The binder covered a patch of strands and adjoining loops on a copper(I)-binding protein from Gallaecimonas pentaromativorans, a surface that mixed methionines, prolines and tyrosines with several arginines. Nothing here was measured: the structures and the effects on binding were all predicted.

Target sequence: MKYALLLLLLLSGPLQAKVLDVKDPWVRLVPPGSNSAGYMELTNKGSQTVVLTGVRSRDVKDISIHKTLAQQGRVSMYHVPSLSLNPGQRLTLAPGGLHLMLMDIVKPLKEGQPLRLELIFADGQTQEIEAWPRYSR

Starting binder, a 66-residue minibinder: MTYEILTIEDPDGEPAPVVIYRFDDRIDVDVYLRDPKGRAIPVVLPEMPPELTNDEVLDAARRALR

Modelled complex:
């Protein structure tokens, strides 16, 4: 049991010297040829404001940040050009709210095969993460 | 798991694809809506009880969009 937990930590690697703490990154499993959405929890544990301006992947031709609002019988959505996180701030990308829109996915998403994403920040820094394709669970 | 793609009308009267994923213990549902630039993206709905018929799922999806 201890070694399985240690092995899991070792597999995640030392990407944590990066700009944001990223928890539970996943992408929606969708039929081939369909656009998808990406979700995660972002926390700025640093001392300076961080601005996420983009996301890219060699497996997805176009990724943008969007927000879905589901209010009183109407769902609307709009592009979000950037996400600003003050020190200590946490932002949640989840169904029904903020999300990544994934357009023109080069190869079909498959359970157990992570999608590599590169977070792009206003100061020119980047951070690689692995997002896991899944259904609701 | 199996899935079907069906259609409802979005609030602007345009066809909106609905993907229904059926598992033994739940239904997952995506509704594809267009952003202002006409790009279709999935709006992921809360999971639904596994016993719902397609008509019941589509009615729930319409209510979630209203």
């Amino acid at each position: 049991m201890k070694y399985a937990l240690l092995l899991l930590l070792l597999l995640s690697g030392p990407l944590q010297a990066k700009v944001l703490d990223v928890k539970d990154p996943w992408v929606r499993l969708v039929p081939p040829g369909s656009n998808s959405a990406g979700y995660m929890e972002l926390t700025n544990k640093g001392s300076q404001t961080v601005v996420l301006t983009g996301v890219r992947s060699r497996d997805v031709k176009d990724i943008s940040i969007h927000k879905t609002l589901a209010q009183q019988g109407r769902v609307s959505m709009y592009h979000v050009p950037s996400l600003s996180l003050n020190p200590g701030q946490r932002l949640t990308l989840a169904p029904g709210g903020l999300h990544l829109m994934l357009m023109d996915i080069v190869k079909p998403l498959k359970e157990g095969q992570p999608l590599r994403l590169e977070l792009i920040f206003a100061d020119g820094q980047t951070q690689e993460i692995e997002a896991w394709p899944r259904y609701s669970r | 798991m199996t899935y079907e793609i069906l259609t409802i009308e979005d609030p602007d009267g345009e066809p909106a694809p609905v993907v229904i994923y059926r598992f033994d213990d739940r239904i997952d549902v995506d509704v594809y809506l267009r952003d202002p630039k006409g790009r279709a993206i999935p709006v992921v709905l809360p999971e639904m009880p596994p016993e719902l018929t397609n008509d019941e799922v589509l009615d729930a999806a319409r209510r979630a969009l209203r």

Each candidate was built from the working design, the best one so far, and compared with it.

## Candidate 1: position 40

Phenylalanine went in place of Ala40, whose backbone hydrogen-bonded to target Asn35 from the binder's fourth strand. The predicted interaction became weaker, and the replacement was dropped. The backbone bond survived, but the binder's hydrogen bonds from Asp35 to target His66 and from Glu47 to target Ser136 did not. The ring found no partner and may have shifted the binder.

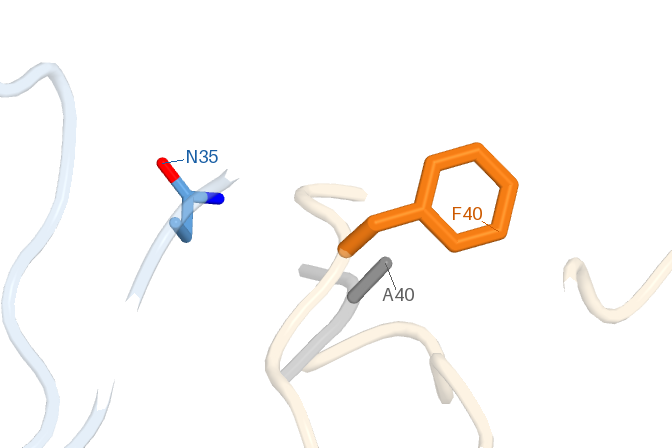
Phenylalanine in place of Ala40 by target Asn35, with the old side chain gray, the new one orange and the target blue. Dashes in these pictures mark polar contacts in a single prediction; the text counts only contacts that most of the models share.

## Candidate 2: positions 21 and 23

Glutamate went in place of Tyr21 and alanine in place of Phe23, both on the second strand. Both rings had rested against target Tyr135, and Tyr21 also touched target Pro31 and hydrogen-bonded to the target's Leu29 backbone. The computed outcome was strongly negative for binding, and the pair was discarded. No reliable pose emerged, probably because aromatic packing had been removed, although the two effects could not be separated.

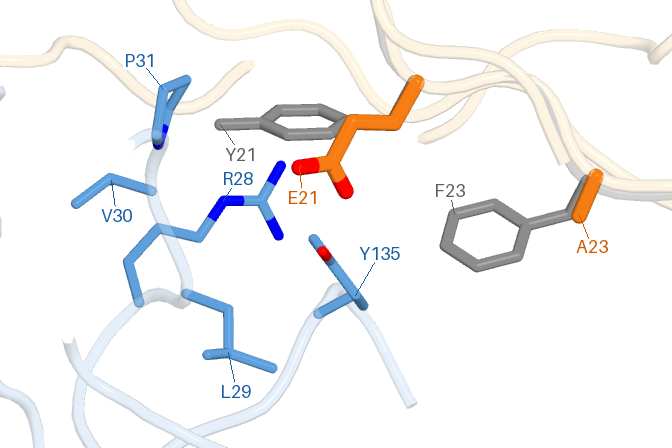
Glutamate in place of Tyr21 and alanine in place of Phe23, overlaid on the earlier pose near target Leu29, Pro31 and Tyr135.

## Candidate 3: positions 3 and 25

This candidate had lysine in place of Tyr3, which lay against target Pro31, and serine in place of Asp25, a loop residue salt-bridged to target Arg137. Predicted affinity was severely compromised, and neither was kept. The binder's placement became uncertain. Losing the ring against proline, the charge pair, or both could have been responsible.

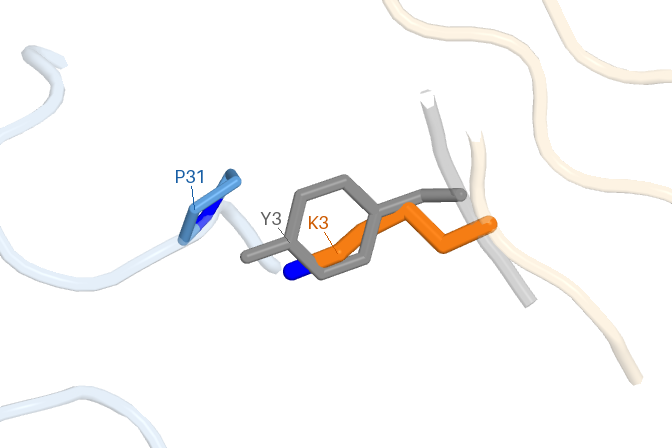
Lysine in place of Tyr3 near target Pro31.

## Candidate 4: position 65

Methionine went in place of Leu65, a helix residue sharing a backbone hydrogen bond with target Val75. The modelled interaction was neither stronger nor weaker, so leucine stayed. Methionine only grazed target Gly73, Arg74 and Val75, while binder Ile5 took over from Tyr21 against target Pro31. These changes may have balanced out.

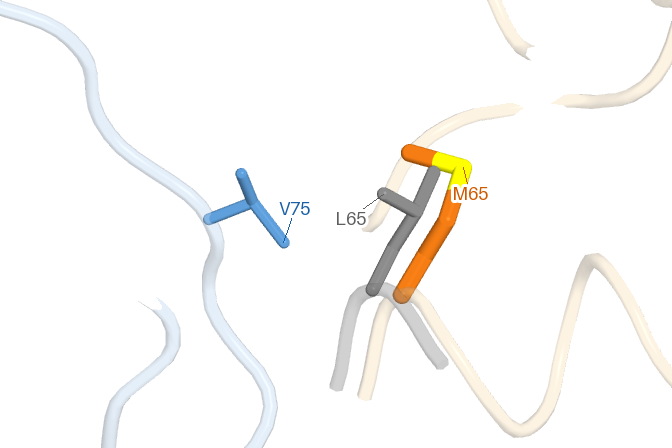
Methionine in place of Leu65 beside target Val75.

## Candidate 5: positions 12 and 45

Glutamate went in place of Asp12, a loop residue salt-bridged to target Arg74, and asparagine in place of Leu45, a fourth-strand residue with no lasting target contact. The computed outcome was positive for binding, and this became the working design.

Glu12 kept the salt bridge, and Asn45 settled against target Arg28. Binder Pro42 also reached that arginine, while binder Asp28 lost its bridge to it. Glutamate's longer reach or a polar neighbor for the arginine may have helped, but neither was tested alone.

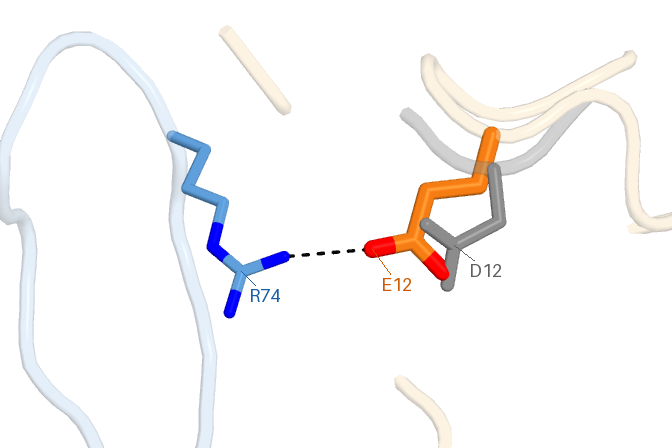
Glutamate in place of Asp12 near target Arg74.

## Candidate 6: positions 1 and 43

Isoleucine went in place of Met1, which touched target Tyr135, and phenylalanine in place of Val43, which touched target His99. Predicted affinity fell sharply, and both were dropped. Ile1 retained its partner, whereas Phe43 lay against target Thr68 instead. The ring may have been too bulky for the valine's site, though a cost from Ile1 could not be excluded.

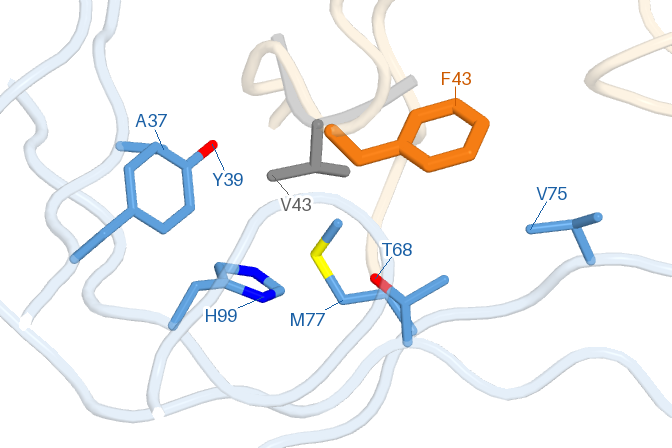
Phenylalanine in place of Val43 among target Tyr39, Thr68, Met77 and His99.

## Candidate 7: position 64

Serine went in place of Ala64, a helix residue that just brushed target Val75. The predicted interaction was weaker, so alanine remained. Serine made equally little contact, but binder Val43 and Asn45 lost their packing on target His99 and Arg28, even as other contacts formed. Serine favors helices less than alanine does, so the effect may have been indirect.

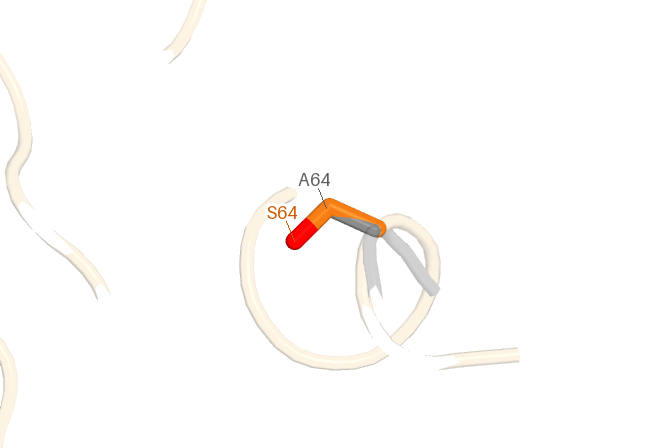
Serine in place of Ala64, with no target residue near enough to be drawn.

## Candidate 8: position 45

Arginine went in place of Asn45, which rested against target Arg28. The computed outcome was strongly negative for binding, and asparagine was retained. The new side chain reached target Pro95 but brought its positive charge close to target Arg28, which also lost contact with binder Pro42. Repulsion was the likely cause, since the neutral leucine and asparagine had both been accommodated here.

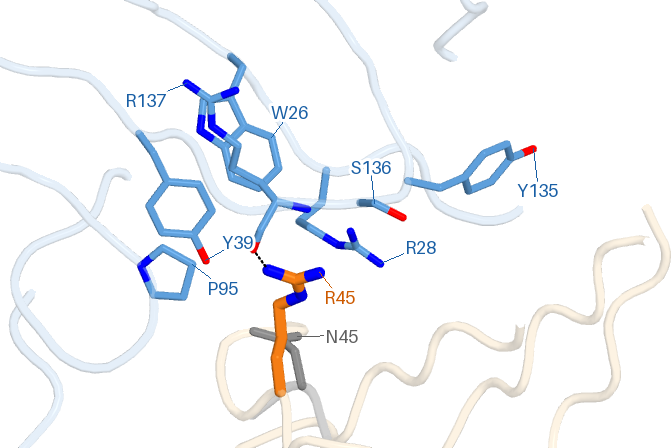
Arginine in place of Asn45 near target Arg28, Tyr39 and Pro95.

## Candidate 9: positions 42 and 43

Valine went in place of Pro42, which lay against target Arg28, Asn35 and Ser36, and alanine in place of Val43, the neighbor of target His99. Predicted affinity was badly compromised, and the pair was discarded. No dependable pose was found. Proline restrains the backbone and valine fills more space than alanine, so shape, packing or both may have suffered.

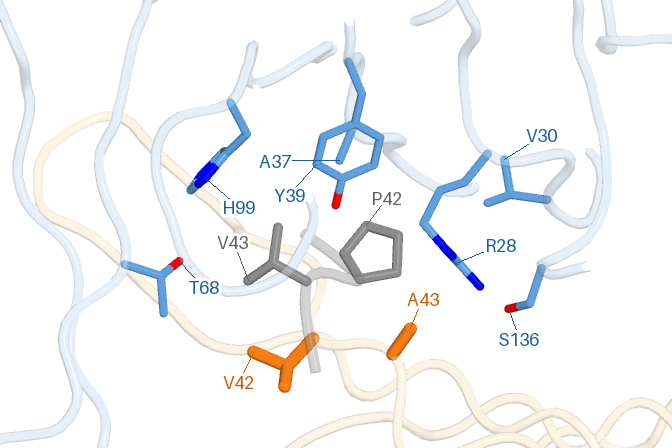
Valine in place of Pro42 and alanine in place of Val43, overlaid on the earlier pose near target Arg28, Ala37 and His99.

## Candidate 10: position 30

Valine went in place of Asp30, which formed a salt bridge from the third strand to target Arg28. The modelled interaction was far weaker, so aspartate stayed. The binder no longer had a well-defined placement. Because this was a lone replacement, it pointed directly to the carboxylate's importance: valine could offer the arginine neither charge nor hydrogen bonds.

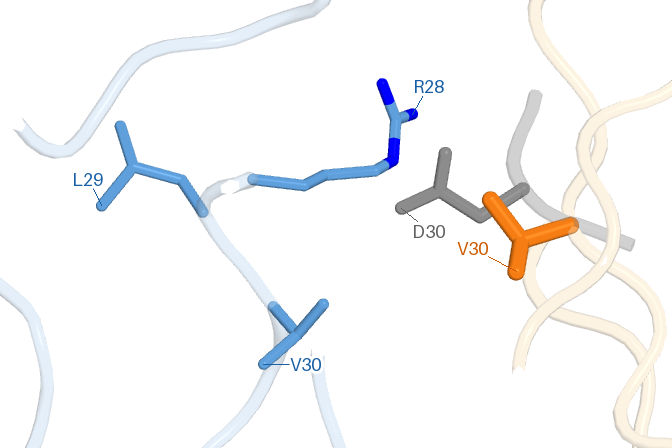
Valine in place of Asp30 near target Arg28, Leu29 and Val30.

## Candidate 11: position 65

Methionine went in place of Leu65 again, now in a design where the leucine only skimmed target Arg74 and Val75. The computed outcome was positive for binding, and this became the working design.

Met65 made the backbone hydrogen bond to target Val75, and binder Tyr32 moved its hydrogen bond from target Asn35 to Ser34. The same replacement had been neutral earlier, so any benefit probably depended on how the rest of the binder positioned this backbone.

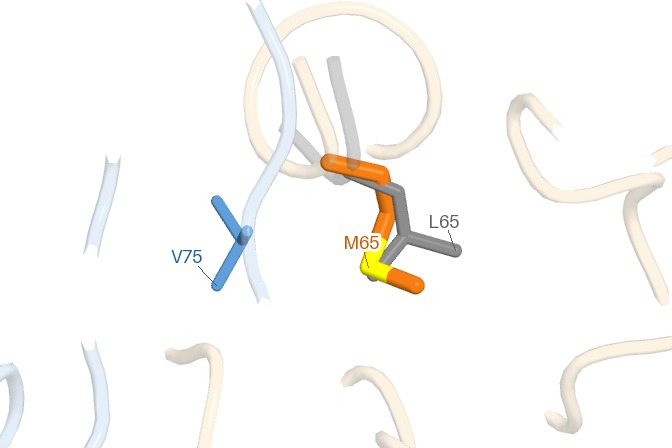
Methionine in place of Leu65 next to target Val75.

## Candidate 12: positions 41 and 46

On the fourth strand, alanine went in place of Ile41, which touched target Asn35, Met77 and Met101, and methionine in place of Pro46, which had no persistent target contact. Predicted affinity improved, and both were carried forward.

Ala41 touched only target Met101, and Met46 found no steady partner, so the contacts did not explain the gain. Less crowding or a freer backbone might have let the strand sit better.

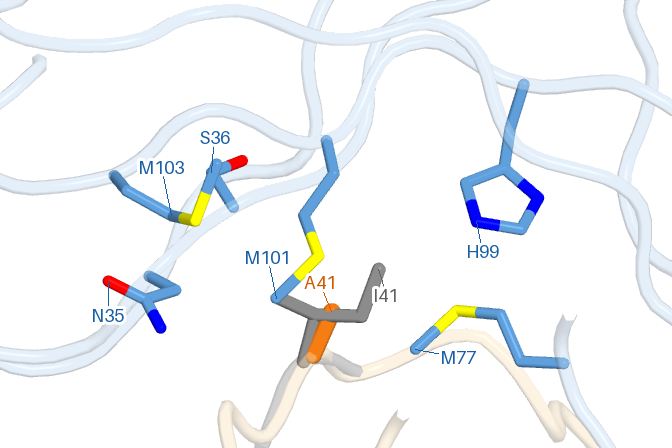
Alanine in place of Ile41 near target Asn35, Met77 and Met101.

## Candidate 13: position 35

Leucine went in place of Asp35, a third-strand residue in faint contact with target His66, Met77 and Met101. The predicted interaction was weaker, and the replacement was dropped. Leucine packed against all three, but binder Arg39 lost its salt bridge to target Asp62, and binder Tyr32 its hydrogen bond to target Ser34. The added nonpolar contact apparently did not repay those losses.

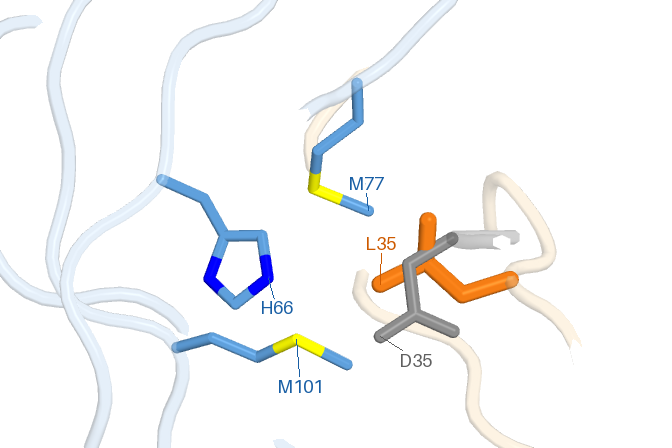
Leucine in place of Asp35 among target His66, Met77 and Met101.

## Candidate 14: position 36

Glutamate went in place of Pro36, a loop residue that grazed target Met77. The computed outcome was flat for binding, so proline stayed. Glutamate came only lightly against target His66 and His79, suggesting that this position lay too far toward the rim to matter much.

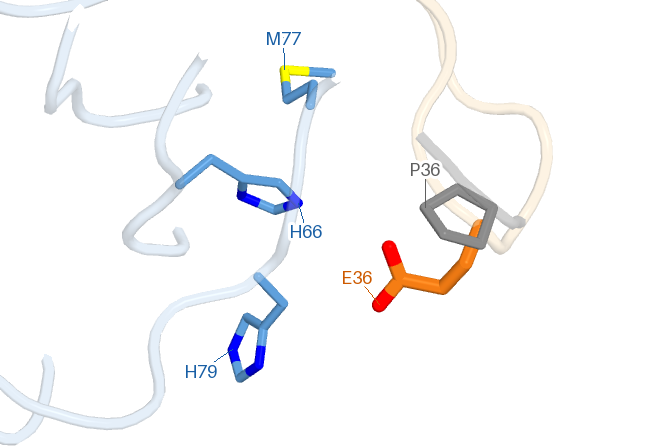
Glutamate in place of Pro36 near target His66, Met77 and His79.

## Candidate 15: position 26

Tryptophan went in place of Arg26, which lay against target Arg137 from the third strand despite their like charges. Predicted affinity was essentially unaltered, and arginine remained. The ring packed on target Ser136 and Arg137, and binder Asp28 regained its bridge to target Arg28, but binder Asn45 lost a hydrogen bond to that arginine. Gains and losses may have cancelled.

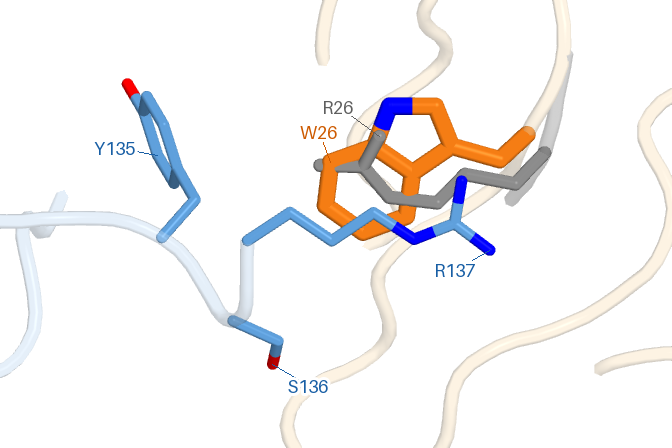
Tryptophan in place of Arg26 beside target Tyr135, Ser136 and Arg137.

## Candidate 16: positions 23 and 42

Leucine went in place of Phe23, which rested on target Tyr135, and tyrosine in place of Pro42, which touched target Arg28 and Ser36. The predicted interaction was far weaker, and neither was kept. No trustworthy pose resulted. Both positions had figured in earlier large losses, but always alongside another replacement, so their separate roles remained uncertain.

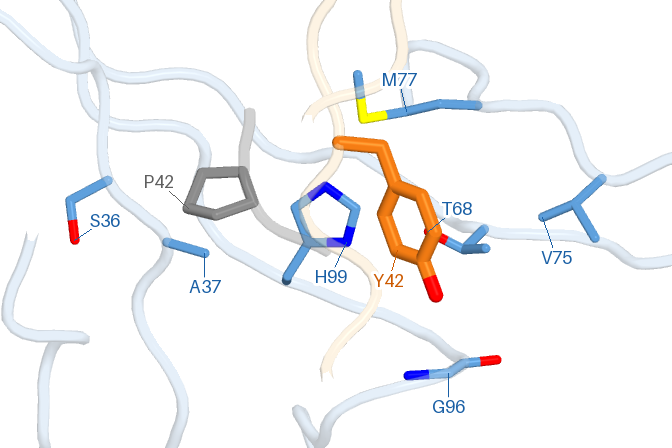
Tyrosine in place of Pro42, overlaid on the earlier pose near target Ser36, Ala37 and His99.

The best design overall was candidate 12, carrying Glu12, Ala41, Asn45, Met46 and Met65. It was predicted to bind far better than the starting binder, with a confidently modelled interface.

Final sequence: MTYEILTIEDPEGEPAPVVIYRFDDRIDVDVYLRDPKGRAAPVVNMEMPPELTNDEVLDAARRAMR

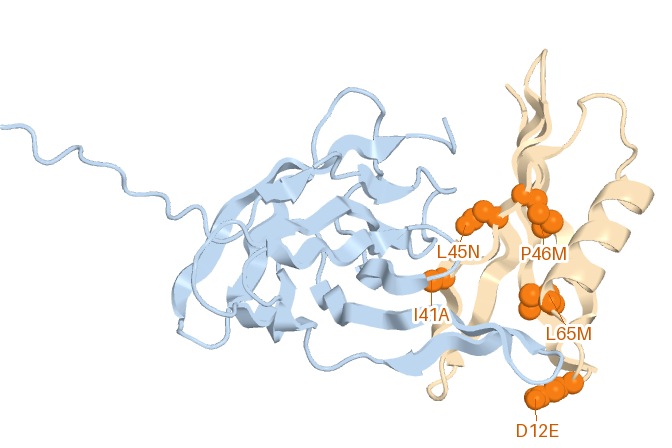
The final complex, with the target pale blue, the binder pale orange and the side chains that differ from the start as orange spheres.

The predictions favored a binder that met the target's arginines with acidic or neutral polar side chains. Binder Asp30 against target Arg28 had the clearest support, with Asn45 beside the same arginine, while Glu12 and Glu47 paired with target Arg74 and Arg137. They also favored keeping the binder's aromatic Tyr3, Tyr21 and Phe23 over target Pro31 and Tyr135, and compact residues at binder positions 40 to 43, including proline at 42 and valine at 43, although most of that evidence came from paired replacements. Methionine at binder position 65 helped in only one setting, while positions 26 and 36 tolerated the changes tried.

The predictions argued against removing the acid at binder position 30, adding positive charge at 45, putting large rings at 40, 42 or 43, and introducing serine at 64 or leucine at 35.